Point Mutations in a Nanobody Against an AAA-ATPase-like Domain

Among the residues that make up this binding site, only one is aromatic: a tyrosine on a helix. Around it the surface is mixed. Small and greasy side chains (alanine, methionine, valine, leucine) lie close to lysines, an arginine, two glutamates and two asparagines, so a binder here meets both oily patches and charge. The target is an AAA-ATPase-like domain-containing protein from Erysipelotrichales, and the sequence shown may be one domain of it. The binder is a nanobody, a single antibody domain that reaches its target mainly through three loops, CDR1, CDR2 and CDR3. The structures were computed, and whether each mutation helped or hurt binding was likewise predicted by calculation, with no measurement to confirm it. Whether any of these designs really binds is unknown. Residues are numbered sequentially along each chain, not by an antibody scheme.

Target sequence: MKRLPIGIEDFKELIEKEYYYVDKTMFIKNVLEEKVVLYTRPHRFGKTLNMSTLYYFFSIKQKENAYLFNGLNIMKRRDAVEHLNKYPVIMISLKEMKQTTFEKQLEMYSVFIRDIIRRNQELLESEQINAIDKELLTAYYMGTKNEVSLQTALKFLCECLQQHYHQNVILLIDE

Starting nanobody: EVQLVESGGGLVQAGGSLRLSCVASGIEELEGLQAWYRQPPGNERDWVATISDYGTSYADSVKGRFTVSRDNAKNTLYLQMNSLEPEDTATYYCWDNGYSIWGQGTLVTVSS

This is the structural model for those sequences.
Amino acid sequence: MKRLPIGIEDFKELIEKEYYYVDKTMFIKNVLEEKVVLYTRPHRFGKTLNMSTLYYFFSIKQKENAYLFNGLNIMKRRDAVEHLNKYPVIMISLKEMKQTTFEKQLEMYSVFIRDIIRRNQELLESEQINAIDKELLTAYYMGTKNEVSLQTALKFLCECLQQHYHQNVILLIDE
Amino acid sequence: EVQLVESGGGLVQAGGSLRLSCVASGIEELEGLQAWYRQPPGNERDWVATISDYGTSYADSVKGRFTVSRDNAKNTLYLQMNSLEPEDTATYYCWDNGYSIWGQGTLVTVSS
Repeated sequence: MKRLPIGIEDFKELIEKEYYYVDKTMFIKNVLEEKVVLYTRPHRFGKTLNMSTLYYFFSIKQKENAYLFNGLNIMKRRDAVEHLNKYPVIMISLKEMKQTTFEKQLEMYSVFIRDIIRRNQELLESEQINAIDKELLTAYYMGTKNEVSLQTALKFLCECLQQHYHQNVILLIDE
Repeated sequence: EVQLVESGGGLVQAGGSLRLSCVASGIEELEGLQAWYRQPPGNERDWVATISDYGTSYADSVKGRFTVSRDNAKNTLYLQMNSLEPEDTATYYCWDNGYSIWGQGTLVTVSS
């Protein structure tokens, strides 16, 4: 009998270690009808697991992990399968960005922005992105530009991803 | 241009066997995940079987009767269908996740 996934927040780990899993992957179809999904209330298995599941399903960078969905209900639908591994995905947690001082808040924004760029380094050399935008990406990555608006930085990063991949960006926000 | 072409469909009596092929062209090697789907007349396309580097899986309705395999040297995906039943009648499609493409389909008709 399979173990309960207590404290398991990674979809790949849950599937590969054969934890007990109730196949609720049809929730992914609801996400396809929206461009941004906010998860504020986790179910029994937690919203972090749902975010991980969405990342593996949608991310164009996770094609080698598509087998994780074998035999699951979402794979039965043609209109869902056509979206498998098709999109650039950004995952963010807003609750961890609150800080007690303005200076610490700016430091956290810089860390977060750099982390997104580090996970998407193909943008830094993309022939699909103009030279001015690549210079700005590099400035963020090297820490020579501070950003006071996370929304402005995310919009810029989504635009760069859309230019590079020619796809809408899926933004997974954990509040 | 990457293309998938299914073949091997036809008319078969219940209890019979059939082997479908899906040949990929425009690529050097099939990698990652491929799958077979089927669309019964007047119905939506349903999942049949998946193959990847990590194994295979099957819809409950075909377990023990169908076997998916691939030959990377020939860039070909196969579906061996045994003990066919009239409800297996459908157009069968192959899917490649790497290029996000479908084949055009091959019709299988199982008569009683």

In the target, the aromatic residue is Tyr67. Near it in the sequence are Lys63, Glu64, Ala66, Asn70 and Gly71, and the site continues through Met75, Lys76, Arg78, Val81, Glu82, Leu84, Asn85 and Lys86. Each variant below was built on the running best, which at first was the starting nanobody.

The first variant carried Asn97Lys, in the middle of the binder's short CDR3. Its predicted affinity decreased, and the starting nanobody remained the running best. The mutation exchanged a neutral amide for a longer, positively charged side chain. Neither the starting design nor the variant had a dependable modelled placement on the target, so no contacts are available to explain the result.

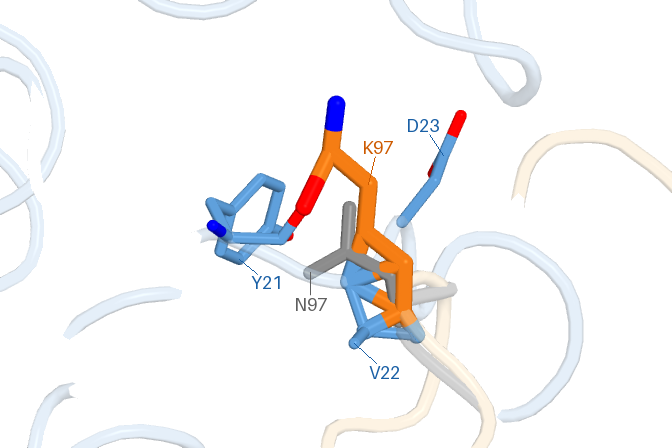
Asn97Lys, with the old side chain in gray, the new one in orange and target residues Tyr21, Val22 and Asp23 in blue; the earlier binder is laid onto the new pose. Dashes in these pictures mark polar contacts in a single prediction; the text counts only contacts that most of the models share.

The next variant, Tyr99His, changed a residue two places further along CDR3. Predicted affinity increased, and this design became the running best. The binder could now be placed on the site, with His99 making only slight contact with the target's Lys63. Histidine is smaller and more polar than tyrosine, which may suit this spot better, but so light a contact accounts for little of the gain by itself.

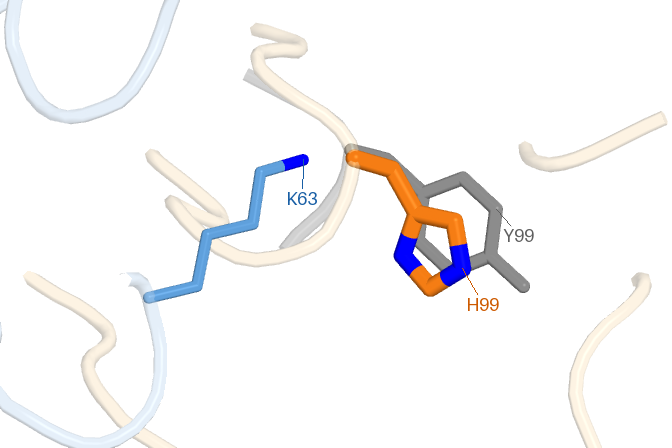
Tyr99His beside target residue Lys63.

Ser100Ala was then made in the neighboring CDR3 position. The predicted affinity of this variant decreased, so Tyr99His was kept without it. In the running best, the binder's Ser100 lightly touched the target's Lys63. Alanine is almost the same size but has no hydroxyl, and the variant had no reliable placement. The loss of a polar group next to a charged lysine is a possible reason.

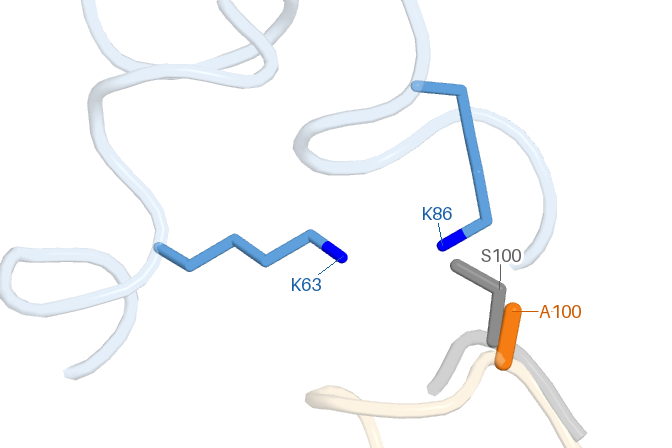
Ser100Ala, with target residues Lys63 and Lys86.

A triple variant followed, Ser52Ile/Asn97Leu/Gly98Ser, with one mutation in CDR2 and two in CDR3. Predicted affinity decreased by a large margin, and the running best did not change. Before the mutations, the binder's Ser52 grazed the target's Tyr67 and Asn70, Asn97 lay against Leu84 and hydrogen-bonded to Asn85, and the backbone of Gly98 hydrogen-bonded to Lys63. None of these contacts could be assigned with confidence in the variant. Leucine cannot replace the hydrogen bond made by the asparagine side chain, which may have contributed, but three changes made together cannot be told apart.

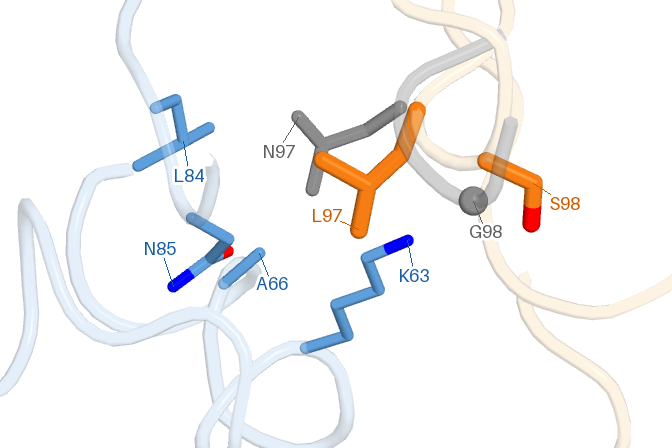
Asn97Leu and Gly98Ser, with target residues Lys63, Ala66, Leu84 and Asn85.

Trp95Phe/Asn97Phe/His99Tyr altered three CDR3 positions at once. The modelled interaction became much weaker, and the running best stood. In that design, the binder's Trp95 packed against the target's Val81 and Glu82, Asn97 held its contacts with Leu84 and Asn85, and His99 brushed Lys63. The variant gave no trustworthy pose in which to look for replacements. Phenylalanine offers less surface than tryptophan at position 95 and no amide at position 97, so either change could plausibly have cost something. The variant does not show how the loss was divided.

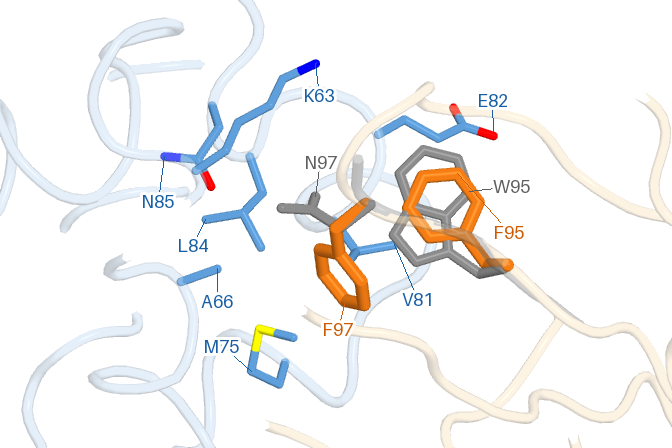
Trp95Phe and Asn97Phe, with the variant laid onto the earlier design's pose and target residues Lys63, Ala66, Met75, Val81, Glu82, Leu84 and Asn85.

The mutations Ser57Asn/Asn97Asp/Ser100Asn came next, the first in CDR2 and the others in CDR3. Again predicted affinity decreased greatly, and nothing was carried forward. The binder's Ser57 had packed against the target's Asn70 and hydrogen-bonded both to that residue and to the backbone of Gly71. Asn97 had been in contact with Leu84 and Asn85, and Ser100 had touched Lys63 lightly. With the three mutations, the model no longer placed the binder securely. Aspartate is close to asparagine in size but carries a negative charge, a change that may not have been tolerated, though no single mutation can be blamed.

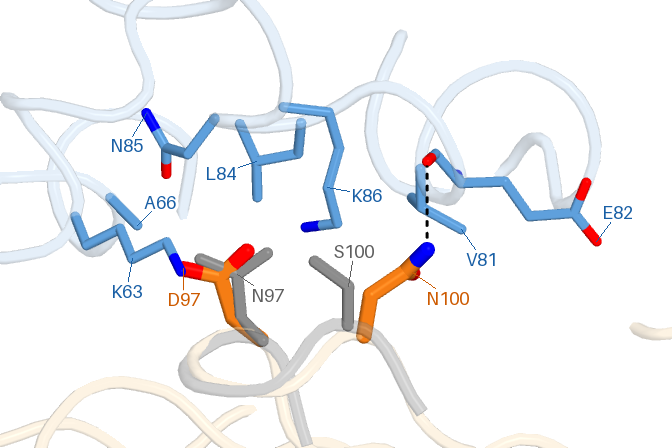
Asn97Asp and Ser100Asn, with target residues Lys63, Ala66, Val81, Glu82, Leu84, Asn85 and Lys86.

Attention now moves to CDR2, where the variant Tyr54Trp exchanged one aromatic residue for another. Its predicted affinity decreased, and the running best kept its tyrosine. That binder tyrosine had packed against the target's own Tyr67. Tryptophan is also aromatic but larger, and the variant had no well-defined pose. The extra bulk may have been hard to accommodate.

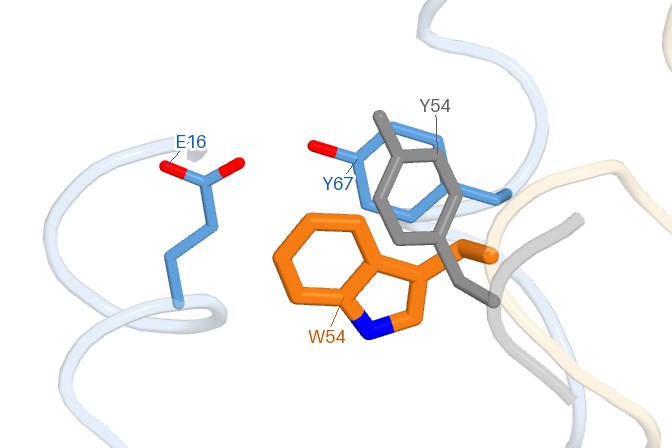
Tyr54Trp, with target residues Glu16 and Tyr67.

Asn97Trp tested CDR3 position 97 by itself. The modelled interaction weakened sharply, and the mutation was not kept. The binder's Asn97 had packed against the target's Leu84 and hydrogen-bonded to Asn85; with tryptophan in its place, the pose became uncertain. Tryptophan is much larger than asparagine and lacks its amide, so the likely cost was a compact polar contact. Because this was the only change, the loss belongs to position 97.

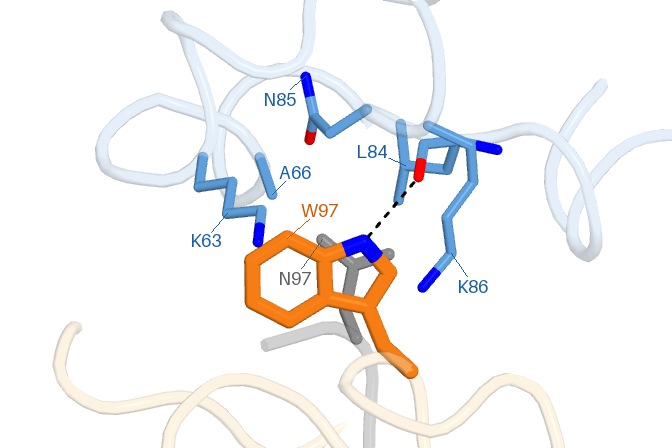
Asn97Trp, with target residues Lys63, Ala66, Leu84, Asn85 and Lys86.

Leu33Phe/Ser57Asn/His99Trp placed one mutation in each of the three CDRs. Predicted affinity was much lower than that of the running best, which was retained. There, the binder's Leu33 packed against the target's Ala66 and Met75, Ser57 contacted Asn70 and Gly71, and His99 lightly touched Lys63. All three new side chains are larger than the ones they replaced, and crowding is a reasonable guess, but the variant had no dependable pose and the three effects remain entangled.

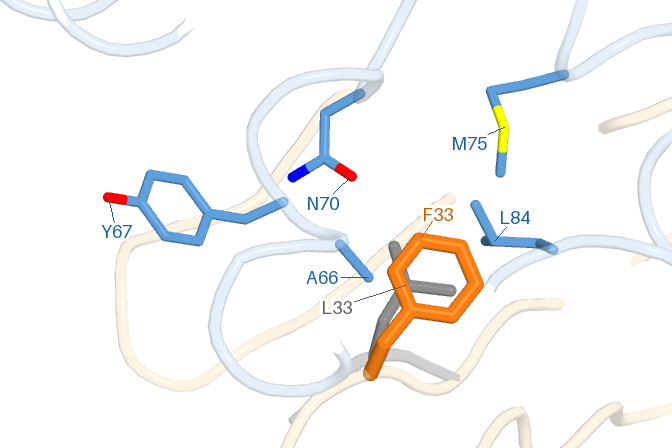
Leu33Phe, with target residues Ala66, Tyr67, Asn70, Met75 and Leu84.

Tyr54Lys returned to CDR2, this time replacing the aromatic ring with a flexible, positively charged chain. Predicted affinity increased by a large margin, and the variant became the running best. The binder's Lys54 still packed against the target's Tyr67, so the partner was the same and only the chemistry had changed. A lysine can lay its long chain along an aromatic ring, and its positive charge is attracted to the ring's electron-rich face. This is a likely reason for the gain, although the contact alone does not account for its size.

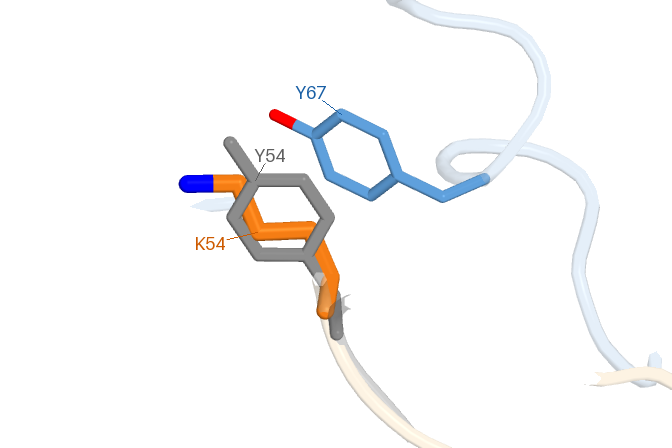
Tyr54Lys beside target residue Tyr67.

With Lys54 in place, Ser57Ala removed a hydroxyl from the same loop. Predicted affinity was essentially unchanged, and the running best kept its serine. In this newer design, the binder's Ser57 touched the target's Asn70 and Gly71 only lightly, while Ala57 packed against Asn70. The hydroxyl therefore seems to have mattered little here.

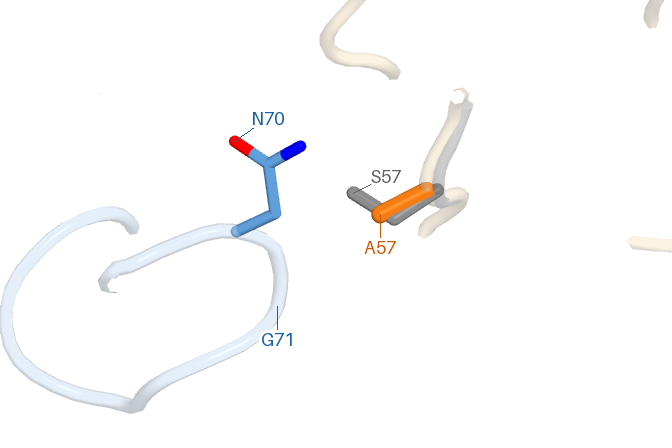
Ser57Ala, with target residues Asn70 and Gly71.

Glu29Gln, in CDR1, exchanged a negative charge for a neutral amide. It left predicted affinity about where it was, and it was not adopted. Neither the binder's Glu29 nor its replacement made a lasting contact with the target, which agrees with the flat result.

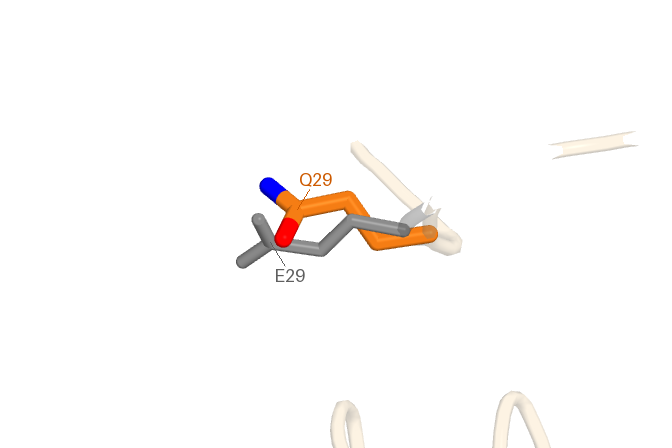
Glu29Gln, with no target residue close enough to be drawn.

Ser57Thr kept the hydroxyl at CDR2 position 57 and added a methyl group. The modelled interaction was neither clearly stronger nor clearly weaker, and the running best was unchanged. The binder's Thr57 packed against the target's Asn70, while the framework residue Trp47 lost its packing against Gly71. A small gain in one place and a small loss in another may have offset each other.

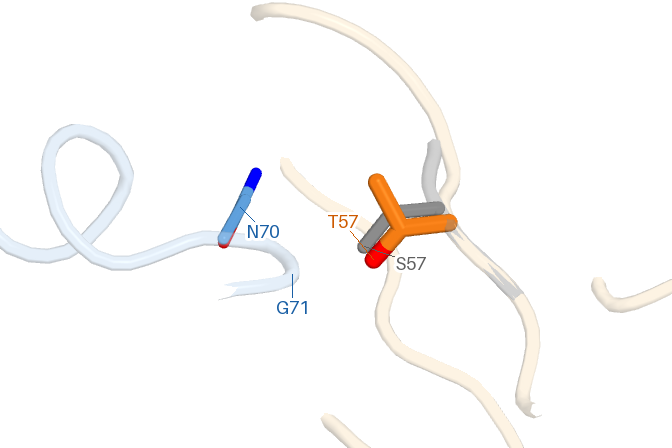
Ser57Thr, with target residues Asn70 and Gly71.

The variant Glu29Gln/Glu31Lys/Gly98Trp combined two CDR1 mutations with one in CDR3. Predicted affinity increased, and all three mutations were carried into the new running best. The backbone of binder residue 98 kept its hydrogen bond to the target's Lys63, and the new Trp98 side chain also packed against Lys63 and Glu64. Positions 29 and 31 made no steady contact before or after. The added surface of tryptophan is a plausible source of the gain. However, although Glu29Gln had been neutral alone, Glu31Lys was never tested separately, so the credit cannot be assigned to Trp98 with certainty.

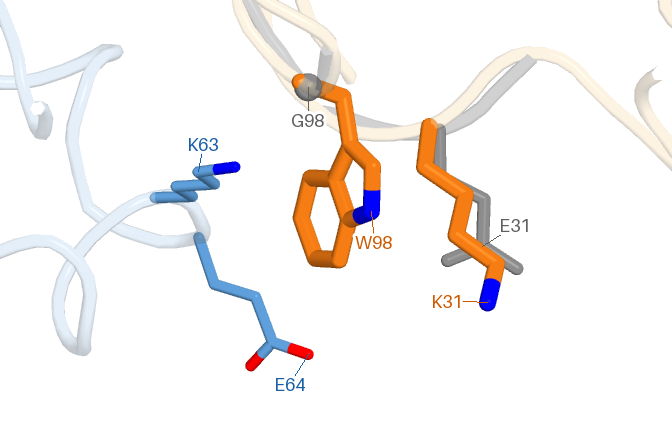
Gly98Trp and Glu31Lys, with target residues Lys63 and Glu64.

Asn97Tyr placed a large aromatic residue in the middle of CDR3. Predicted affinity decreased by a large margin, and the running best was retained. This variant did have a pose, but a shifted one. The binder's Tyr97 packed against the target's Ala66 and Leu84 and hydrogen-bonded to Asn70, replacing the bond to Asn85. Elsewhere Trp47 packed against Asn70, Thr50 hydrogen-bonded to Asn70, and Ser100 hydrogen-bonded to Lys86. In exchange, Leu33 lost its packing against Met75, and Tyr37 lost both its hydrogen bond to the Met75 backbone and its packing against Val81. Tyrosine's size probably displaced the binder, and the new contacts did not make up for the old ones in the prediction.

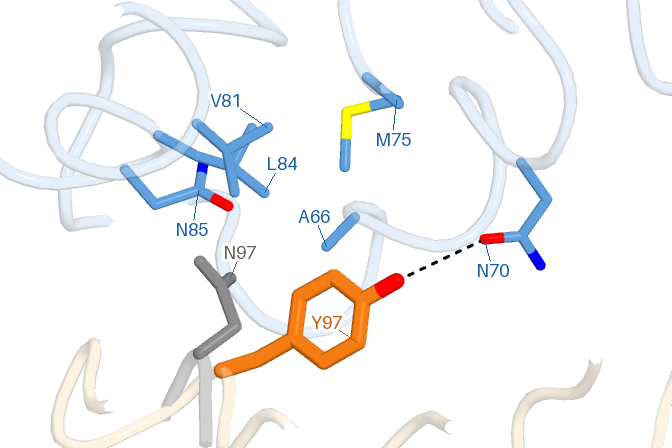
Asn97Tyr, with target residues Ala66, Asn70, Met75, Val81, Leu84 and Asn85.

The overall best design was therefore the one carrying Glu29Gln, Glu31Lys, Tyr54Lys, Gly98Trp and Tyr99His. Its predicted affinity was much higher than that of the starting nanobody, and its modelled interface was held with moderate confidence.

Best nanobody: EVQLVESGGGLVQAGGSLRLSCVASGIEQLKGLQAWYRQPPGNERDWVATISDKGTSYADSVKGRFTVSRDNAKNTLYLQMNSLEPEDTATYYCWDNWHSIWGQGTLVTVSS

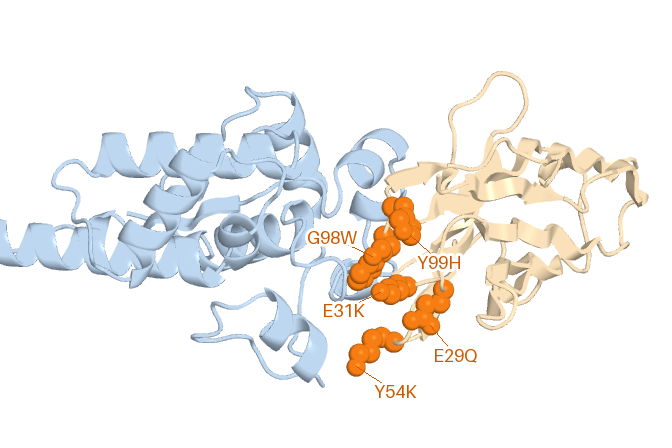
The whole complex, with the target in pale blue, the binder in pale orange and the side chains that differ from the starting nanobody as orange spheres.

Taken together, the predictions favor a binder that meets this target with a few well-fitted loop residues on a steady framework. At binder position 54, facing the target's Tyr67, a long, positively charged lysine was preferred to tyrosine or tryptophan. Position 97, facing Leu84 and Asn85, called for a compact, neutral, polar asparagine. Lysine, tryptophan and tyrosine each lowered predicted affinity there when tested alone, and leucine, phenylalanine and aspartate appeared only in combinations that fared badly. At position 98, a broad tryptophan beside Lys63 and Glu64 looks favorable, with the reservation that it arrived with other changes. Histidine at position 99 was preferred to tyrosine in the starting design, and serine at position 100 to alanine. Position 57 accepted serine, alanine or threonine equally; asparagine was seen there only in poorly predicted combinations. Leu33, against Ala66 and Met75, and Trp95, against Val81 and Glu82, are best left alone, though neither was tested singly. The framework also contributes: Tyr37 contacts Met75 and Val81, Trp47 packs against Gly71 and Lys76, and Trp102 reaches Arg78, Val81 and Glu82. Arg45 packs against Arg78 despite their like charges, a possible weak point that was never tested. Above all, the predictions advise against bulk at position 97, and against changing several contact residues at once when the aim is to learn which one matters.